# Swaps in a minibinder against a HicB family antitoxin

The target is a type II toxin-antitoxin system HicB family antitoxin from Limosilactobacillus, possibly one domain of it.

Target sequence: MNKVTYPAVFTKTRKGIRVDFPDLPDAFAEGDDKQLAISNAKLSLAMVIIDQQTHFEEVPTPSCRSLVEAKYPVGTVCEITVDLDQY

Starting binder sequence: QKNKEREKKLKKLVMKFLENLEKQAKEKGVPEEEIDEVKKEIEEYVEKNKGNEDFKKKLRNFFIQFSALLQ

Backbone model:
Amino acid sequence: MNKVTYPAVFTKTRKGIRVDFPDLPDAFAEGDDKQLAISNAKLSLAMVIIDQQTHFEEVPTPSCRSLVEAKYPVGTVCEITVDLDQY
Amino acid sequence: QKNKEREKKLKKLVMKFLENLEKQAKEKGVPEEEIDEVKKEIEEYVEKNKGNEDFKKKLRNFFIQFSALLQ
């Protein structure tokens, strides 16, 4: 099984929703609605994780959800899971 | 050989990312001509930069450009 899960911060924007991953600053996405923002976020997360595996053979340890919620009280935190074998 | 498999996955991910951006652009009413131009630029970049370590950074820049078309 080759699934990874990271907490993501969803922030309302003028054009829709932005998603950031505190553990992976290079992974981010936007979408007009939540469903599209999540879809783009999964793709961005997968790209960054595969890039990290390619260059370092390791990936950052995911932060605890409650810690991220404490650091980013304005945004909404949701865990995003991607299956790296699906691609 | 693992890196070749990872590069193939990255190419697939780029193509799915382009599909999502294209869907957003069509829903916003962006002319297909503009969508096709950006899509062609990204596809050409992907082919020319196969195995390029800056690939992720350049893709972020294309995402930003495409998002600007969606405003």

Nothing here is measured; every structure and outcome is a computed prediction.

## Phenylalanine 17 to methionine, glutamate 53 to tyrosine

After these swaps, the binder is predicted to hold the target more tightly than the starting design does. Met17 keeps the phenylalanine's contacts with target Leu43 and Met47 and adds Asn40 and Ser44, perhaps because a flexible chain fits better. In the binder's loop, Glu53 only grazes target His55, whereas Tyr53 makes a backbone hydrogen bond to it. This variant becomes the reference, the design that subsequent swaps build on and are compared with.

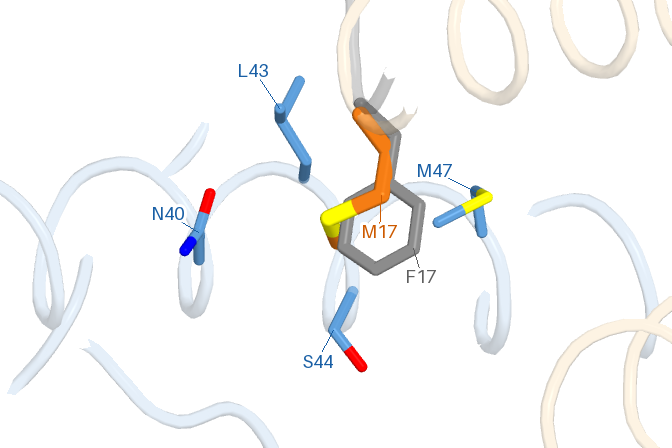
Phenylalanine 17 (gray) to methionine (orange), with target Asn40, Leu43, Ser44 and Met47 in blue. Throughout, dashed lines are the polar contacts of just the one model drawn; the text goes by what most predictions agree on, which may be fewer bonds.

## Lysine 9 to isoleucine, lysine 28 to leucine

Predicted effect on binding: probable impairment, and a large one. Binder Lys9 forms a salt bridge with target Asp85 and a hydrogen bond to the Leu84 backbone, while binder Lys28 pairs with target Asp32. Hydrocarbon side chains can do neither, a plausible cause, although the variant cannot be placed reliably. The reference stands.

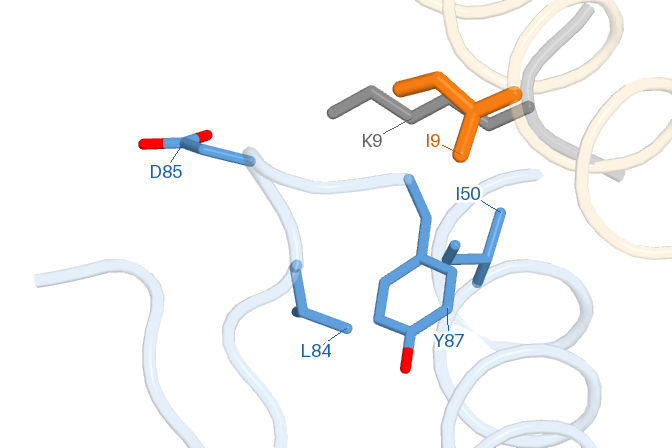
Lysine 9 to isoleucine, beside target Ile50, Leu84, Asp85 and Tyr87.

## Asparagine 3 to tryptophan, glutamine 24 to phenylalanine

This variant is computed to bind less strongly than the reference. Binder Asn3 and Gln24 hydrogen-bond to the target backbone at Thr54 and Asp32, respectively. Bulky aromatics may forfeit those bonds, but their placement is uncertain. Both swaps are dropped.

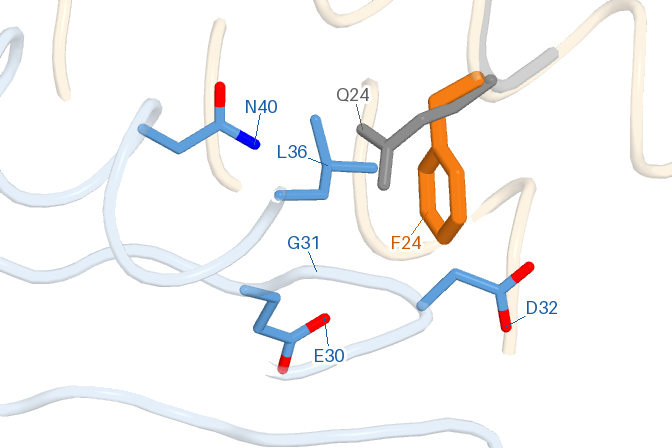
Glutamine 24 to phenylalanine, near target Asp32, Leu36 and Asn40.

## Aspartate 54 to serine, leucine 70 to methionine

With this pair, the modelled binder holds on about as tightly as the reference. The old residues only brush target His55 and Lys15. Ser54 now hydrogen-bonds to target Asp51, and Met70 makes a backbone hydrogen bond to target Lys15. Hydrogen bonds lost at target Ser39 and Asp32 may offset these gains. Neither swap is kept.

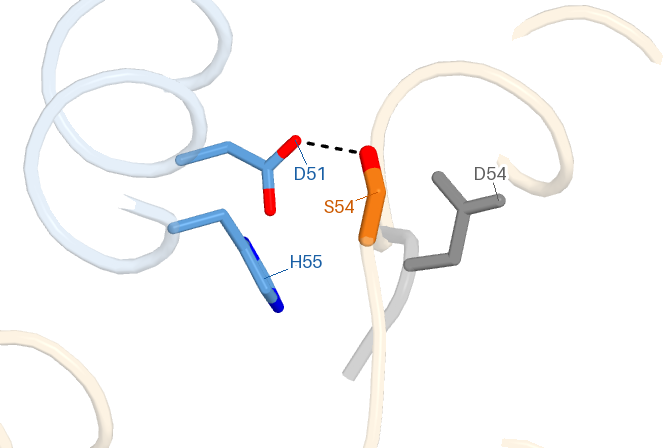
Aspartate 54 to serine, with target Asp51 and His55.

## Lysine 16 to leucine, lysine 56 to arginine

Expected effect on binding: probable improvement. Leu16 retains the lysine's contact with target Leu43 and also reaches Tyr87. Binder Lys56 forms salt bridges with target Asp26 and Glu57; arginine adds one to Asp51 and touches Val48. Its broad charged group plausibly suits this acidic cluster, though either swap could be responsible. The variant becomes the reference.

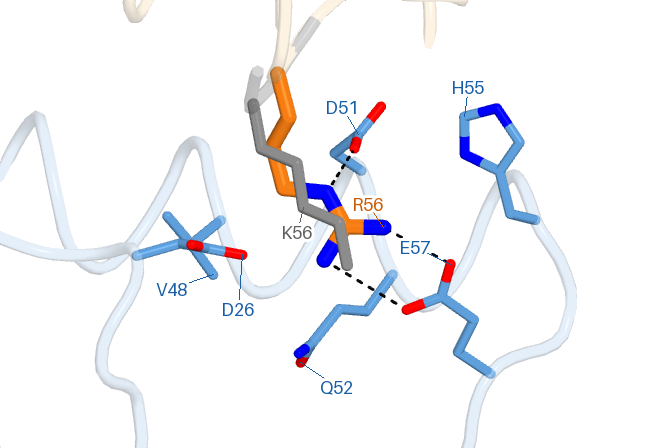
Lysine 56 to arginine, among target Asp26, Val48, Asp51 and Glu57.

## Arginine 6 to leucine, leucine 10 to valine

The variant is predicted to bind about as strongly as the reference. Val10 meets target Met47, Ile50 and Asp51 just as leucine does. Leu6 stays against target Ile50 and Thr54 but lacks the arginine's hydrogen bond to the Gln53 backbone. Binder Lys9 loses its polar links too, while a new backbone hydrogen bond to target His55 may compensate. The reference is unchanged.

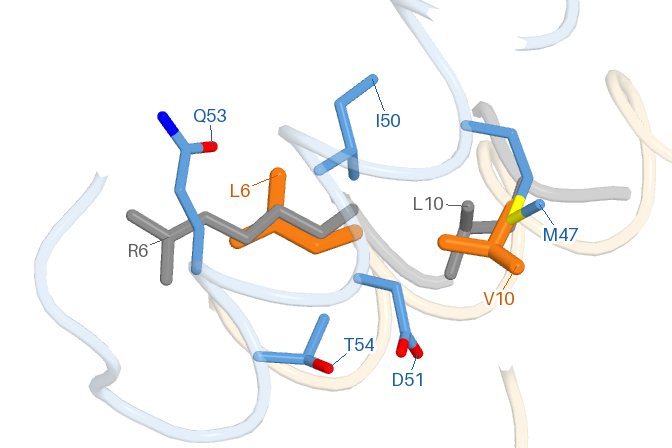
Leucine 10 to valine and arginine 6 to leucine, facing target Met47, Ile50 and Thr54.

## Leucine 13 to alanine, leucine 59 to methionine

After these swaps, the predicted hold is far looser than the reference's. Binder Leu13 nestles among target Leu43, Ala46, Met47 and Tyr87, of which alanine reaches only Tyr87. Met59 preserves the contact with target Met47, so the vacated hydrophobic patch is the likelier cause. Binder Asn3 also lets go of target Thr54. The variant is set aside.

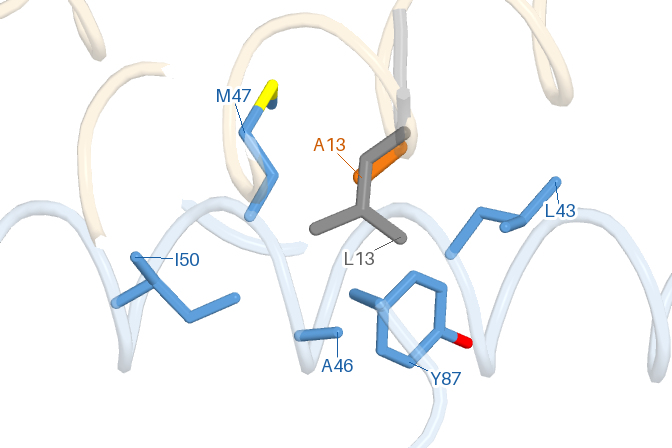
Leucine 13 to alanine, with target Leu43, Ala46, Met47 and Tyr87.

## Leucine 16 to aspartate, arginine 56 to glutamate

Computed effect on binding: probable severe impairment. No dependable complex emerges, but the old contacts suggest why. Glu56 would face like charges at target Asp26, Asp51 and Glu57, and Asp16 would bring a charge against target Leu43 and Tyr87. The reference stays.

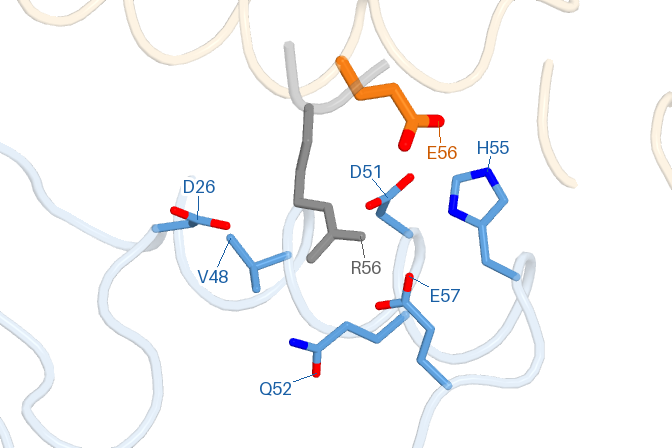
Arginine 56 to glutamate, near target Asp26, Asp51 and Glu57.

## Leucine 13 to isoleucine, lysine 28 to tyrosine

Modelled binding is about as strong as the reference's. Ile13 covers the same hydrophobic target residues as leucine. Tyr28 trades the salt bridge with target Asp32 for a hydrogen bond and close contact, suggesting that a neutral donor can serve here. Neither swap carries forward.

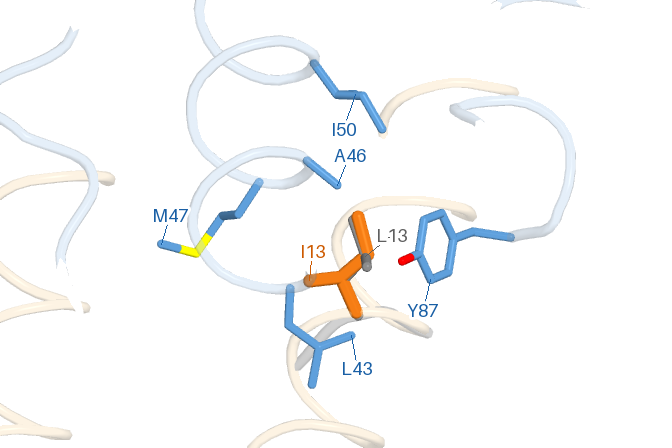
Leucine 13 to isoleucine, against target Leu43, Ala46, Met47 and Tyr87.

## Leucine 10 to proline, leucine 59 to phenylalanine

With these swaps, the binder is expected to hold on far more loosely than the reference. Both leucines rest on target Met47, and binder Leu10 also meets target Ile50 and Asp51. The new arrangement is unresolved, but proline may disrupt the binder's first helix and phenylalanine may crowd the interface. Both are discarded.

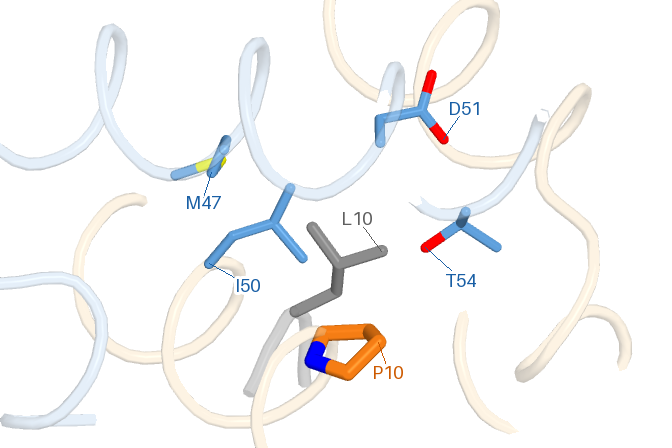
Leucine 10 to proline, overlaid on the reference complex, with target Met47, Ile50 and Asp51.

## Leucine 21 to glutamate, leucine 59 to valine

Predicted effect on binding: probable improvement. Binder Leu21 has no consistent partner, and glutamate only skims target Glu30 and Asn40. The smaller Val59 still touches target Met47. Elsewhere, binder Phe55 reaches that methionine, and binder Gln24 and Gly51 gain hydrogen bonds to target Asp32 and His55, respectively, so the benefit may be indirect. This is the new reference.

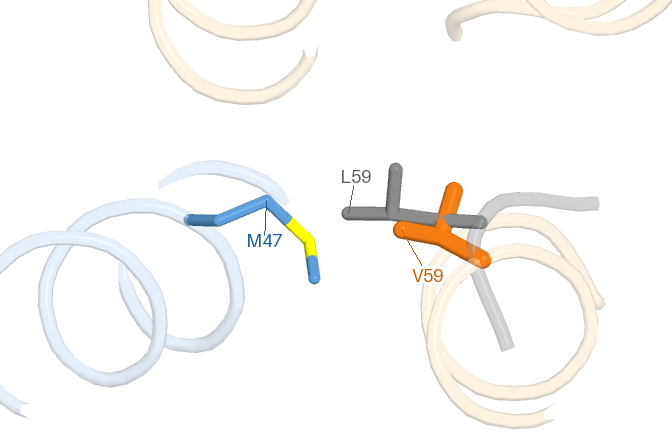
Leucine 59 to valine, beside target Met47.

## Lysine 9 to leucine, glutamine 24 to serine

This variant is computed to bind far less strongly than the reference, and its position on the target is uncertain. Leucine cannot reproduce the lysine's polar links to target Leu84 and Asp85, and serine may be too short for the glutamine's hydrogen bond to target Asp32. The reference is retained.

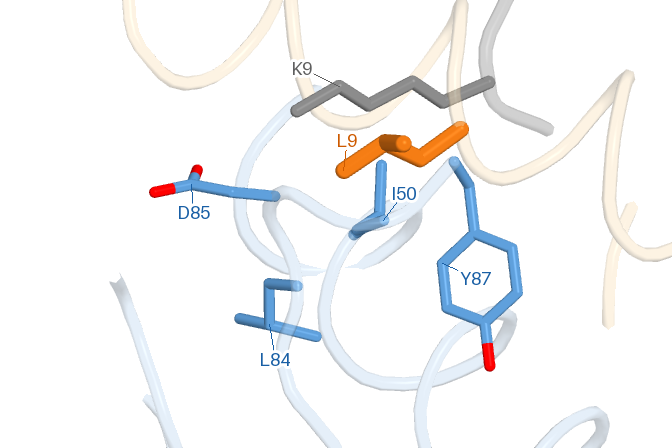
Lysine 9 to leucine, overlaid on the reference complex, with target Leu84, Asp85 and Tyr87.

## Lysine 12 to methionine, phenylalanine 55 to asparagine

After this pair, the modelled grip is much looser than the reference's. Met12 lies against target Tyr87 as lysine does, but Asn55 gives up the phenylalanine's contacts with target Met47 and Asp51. Backbone hydrogen bonds from binder Gly51 and Asn52 to target His55 also vanish, so the ring may brace the neighbouring loop. Neither swap is kept.

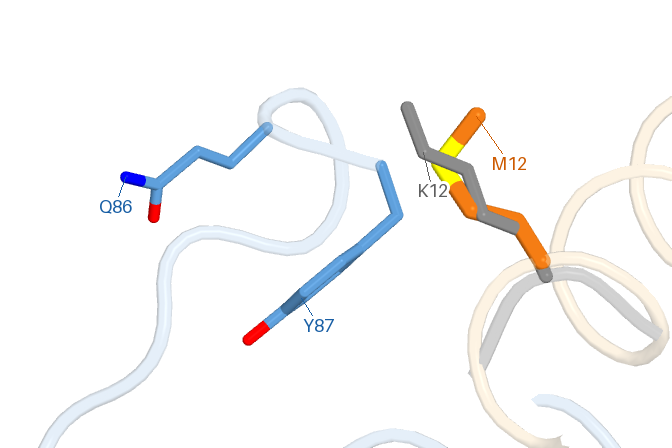
Lysine 12 to methionine, next to target Gln86 and Tyr87.

## Arginine 6 to methionine, leucine 10 to arginine

Expected effect on binding: probable impairment. Arg10 keeps contact with target Met47 and Ile50 and gains a salt bridge to Asp51, but a charge beside those nonpolar residues may be costly. Met6 touches target Ile50 without the arginine's bond to the Gln53 backbone, and links to target Thr54 and Asp85 disappear elsewhere. The reference stands.

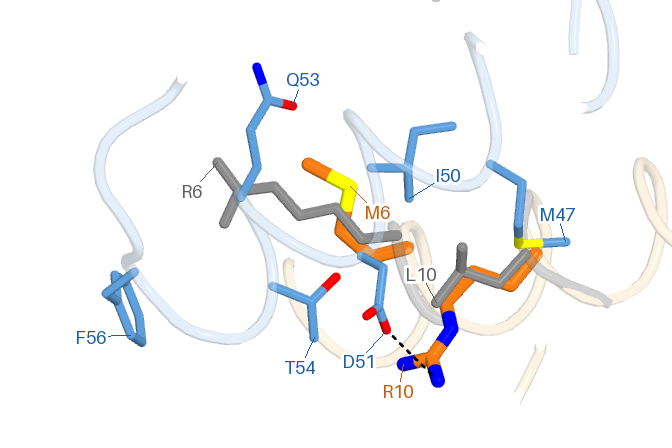
Leucine 10 to arginine and arginine 6 to methionine, with target Met47, Ile50, Asp51 and Gln53.

## Asparagine 52 to serine, arginine 60 to isoleucine

The variant is predicted to bind more strongly than the reference. Ser52 keeps the backbone hydrogen bond to target His55, and Ile60, like arginine, sits against target Asp26 and Phe28. Target Met47 gains contact with binder Met17 and loses it with binder Phe55. These small shifts do not explain the gain. Both swaps enter the reference.

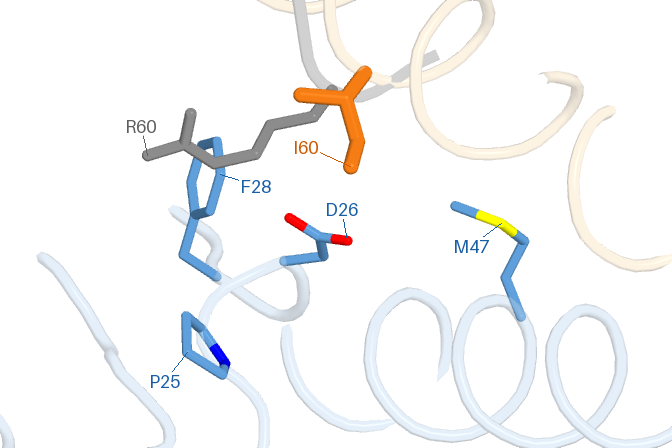
Arginine 60 to isoleucine, beside target Asp26 and Phe28.

## Leucine 13 to isoleucine, glutamine 71 to asparagine

After these swaps, the binder is expected to hold on about as tightly as the reference. Ile13 again matches leucine's contacts. Asn71 hydrogen-bonds to target Lys15, which glutamine scarcely reaches, while binder Met17 slips off target Met47. The reference is unchanged.

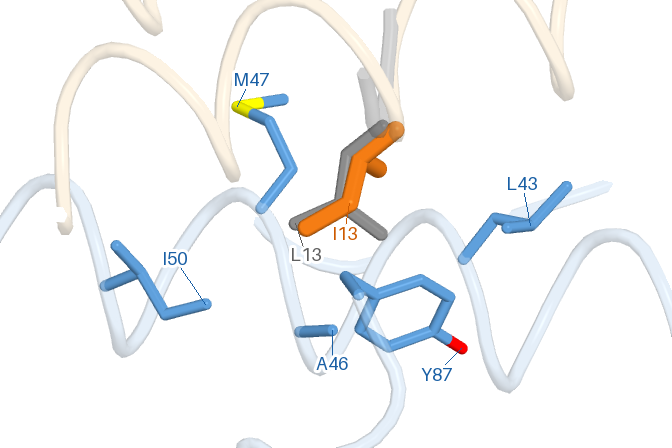
Leucine 13 to isoleucine, among target Leu43, Ala46, Met47 and Tyr87.

## The final design and what the predictions favor

The best design is the variant that introduces Ser52 and Ile60, and it also carries Leu16, Met17, Glu21, Tyr53, Arg56 and Val59. Its predicted binding is far better than the starting design's.

Final binder sequence: QKNKEREKKLKKLVMLMLENEEKQAKEKGVPEEEIDEVKKEIEEYVEKNKGSYDFRKKVINFFIQFSALLQ

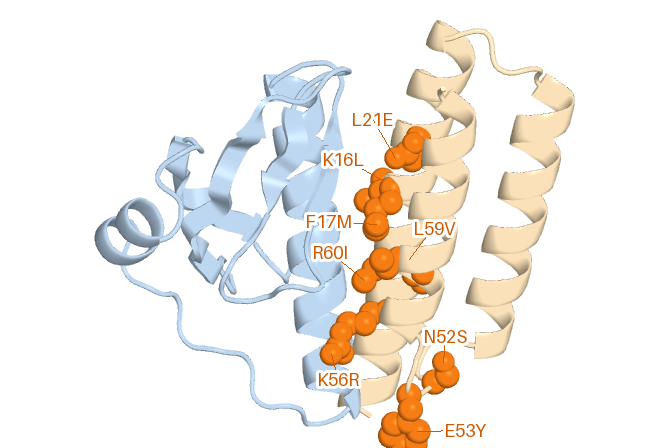
The whole final complex, with the target pale blue, the binder pale orange and side chains that differ from the start as orange spheres.

Because the swaps come in pairs, preferences at single positions are inferences. The predictions favor nonpolar side chains at binder positions 10, 13, 16, 17 and 59, covering target Leu43, Ala46, Met47, Ile50 and Tyr87. Leucine or isoleucine suits position 13, and leucine or valine suits position 10. Nearby, binder Phe55 appears worth keeping, and binder Ile60 fits against target Phe28.

Around this patch, the predictions favor positive charges and hydrogen-bond donors facing the target's acids: binder Arg56 at target Asp26, Asp51 and Glu57, binder Lys9 at target Asp85, and binder Gln24 and Lys28 at target Asp32.

They disfavor binders with acids at positions 16 and 56, a purely hydrophobic residue at 9, alanine at 13, or proline or arginine at 10. An added hydrogen bond or salt bridge does not by itself ensure stronger predicted binding.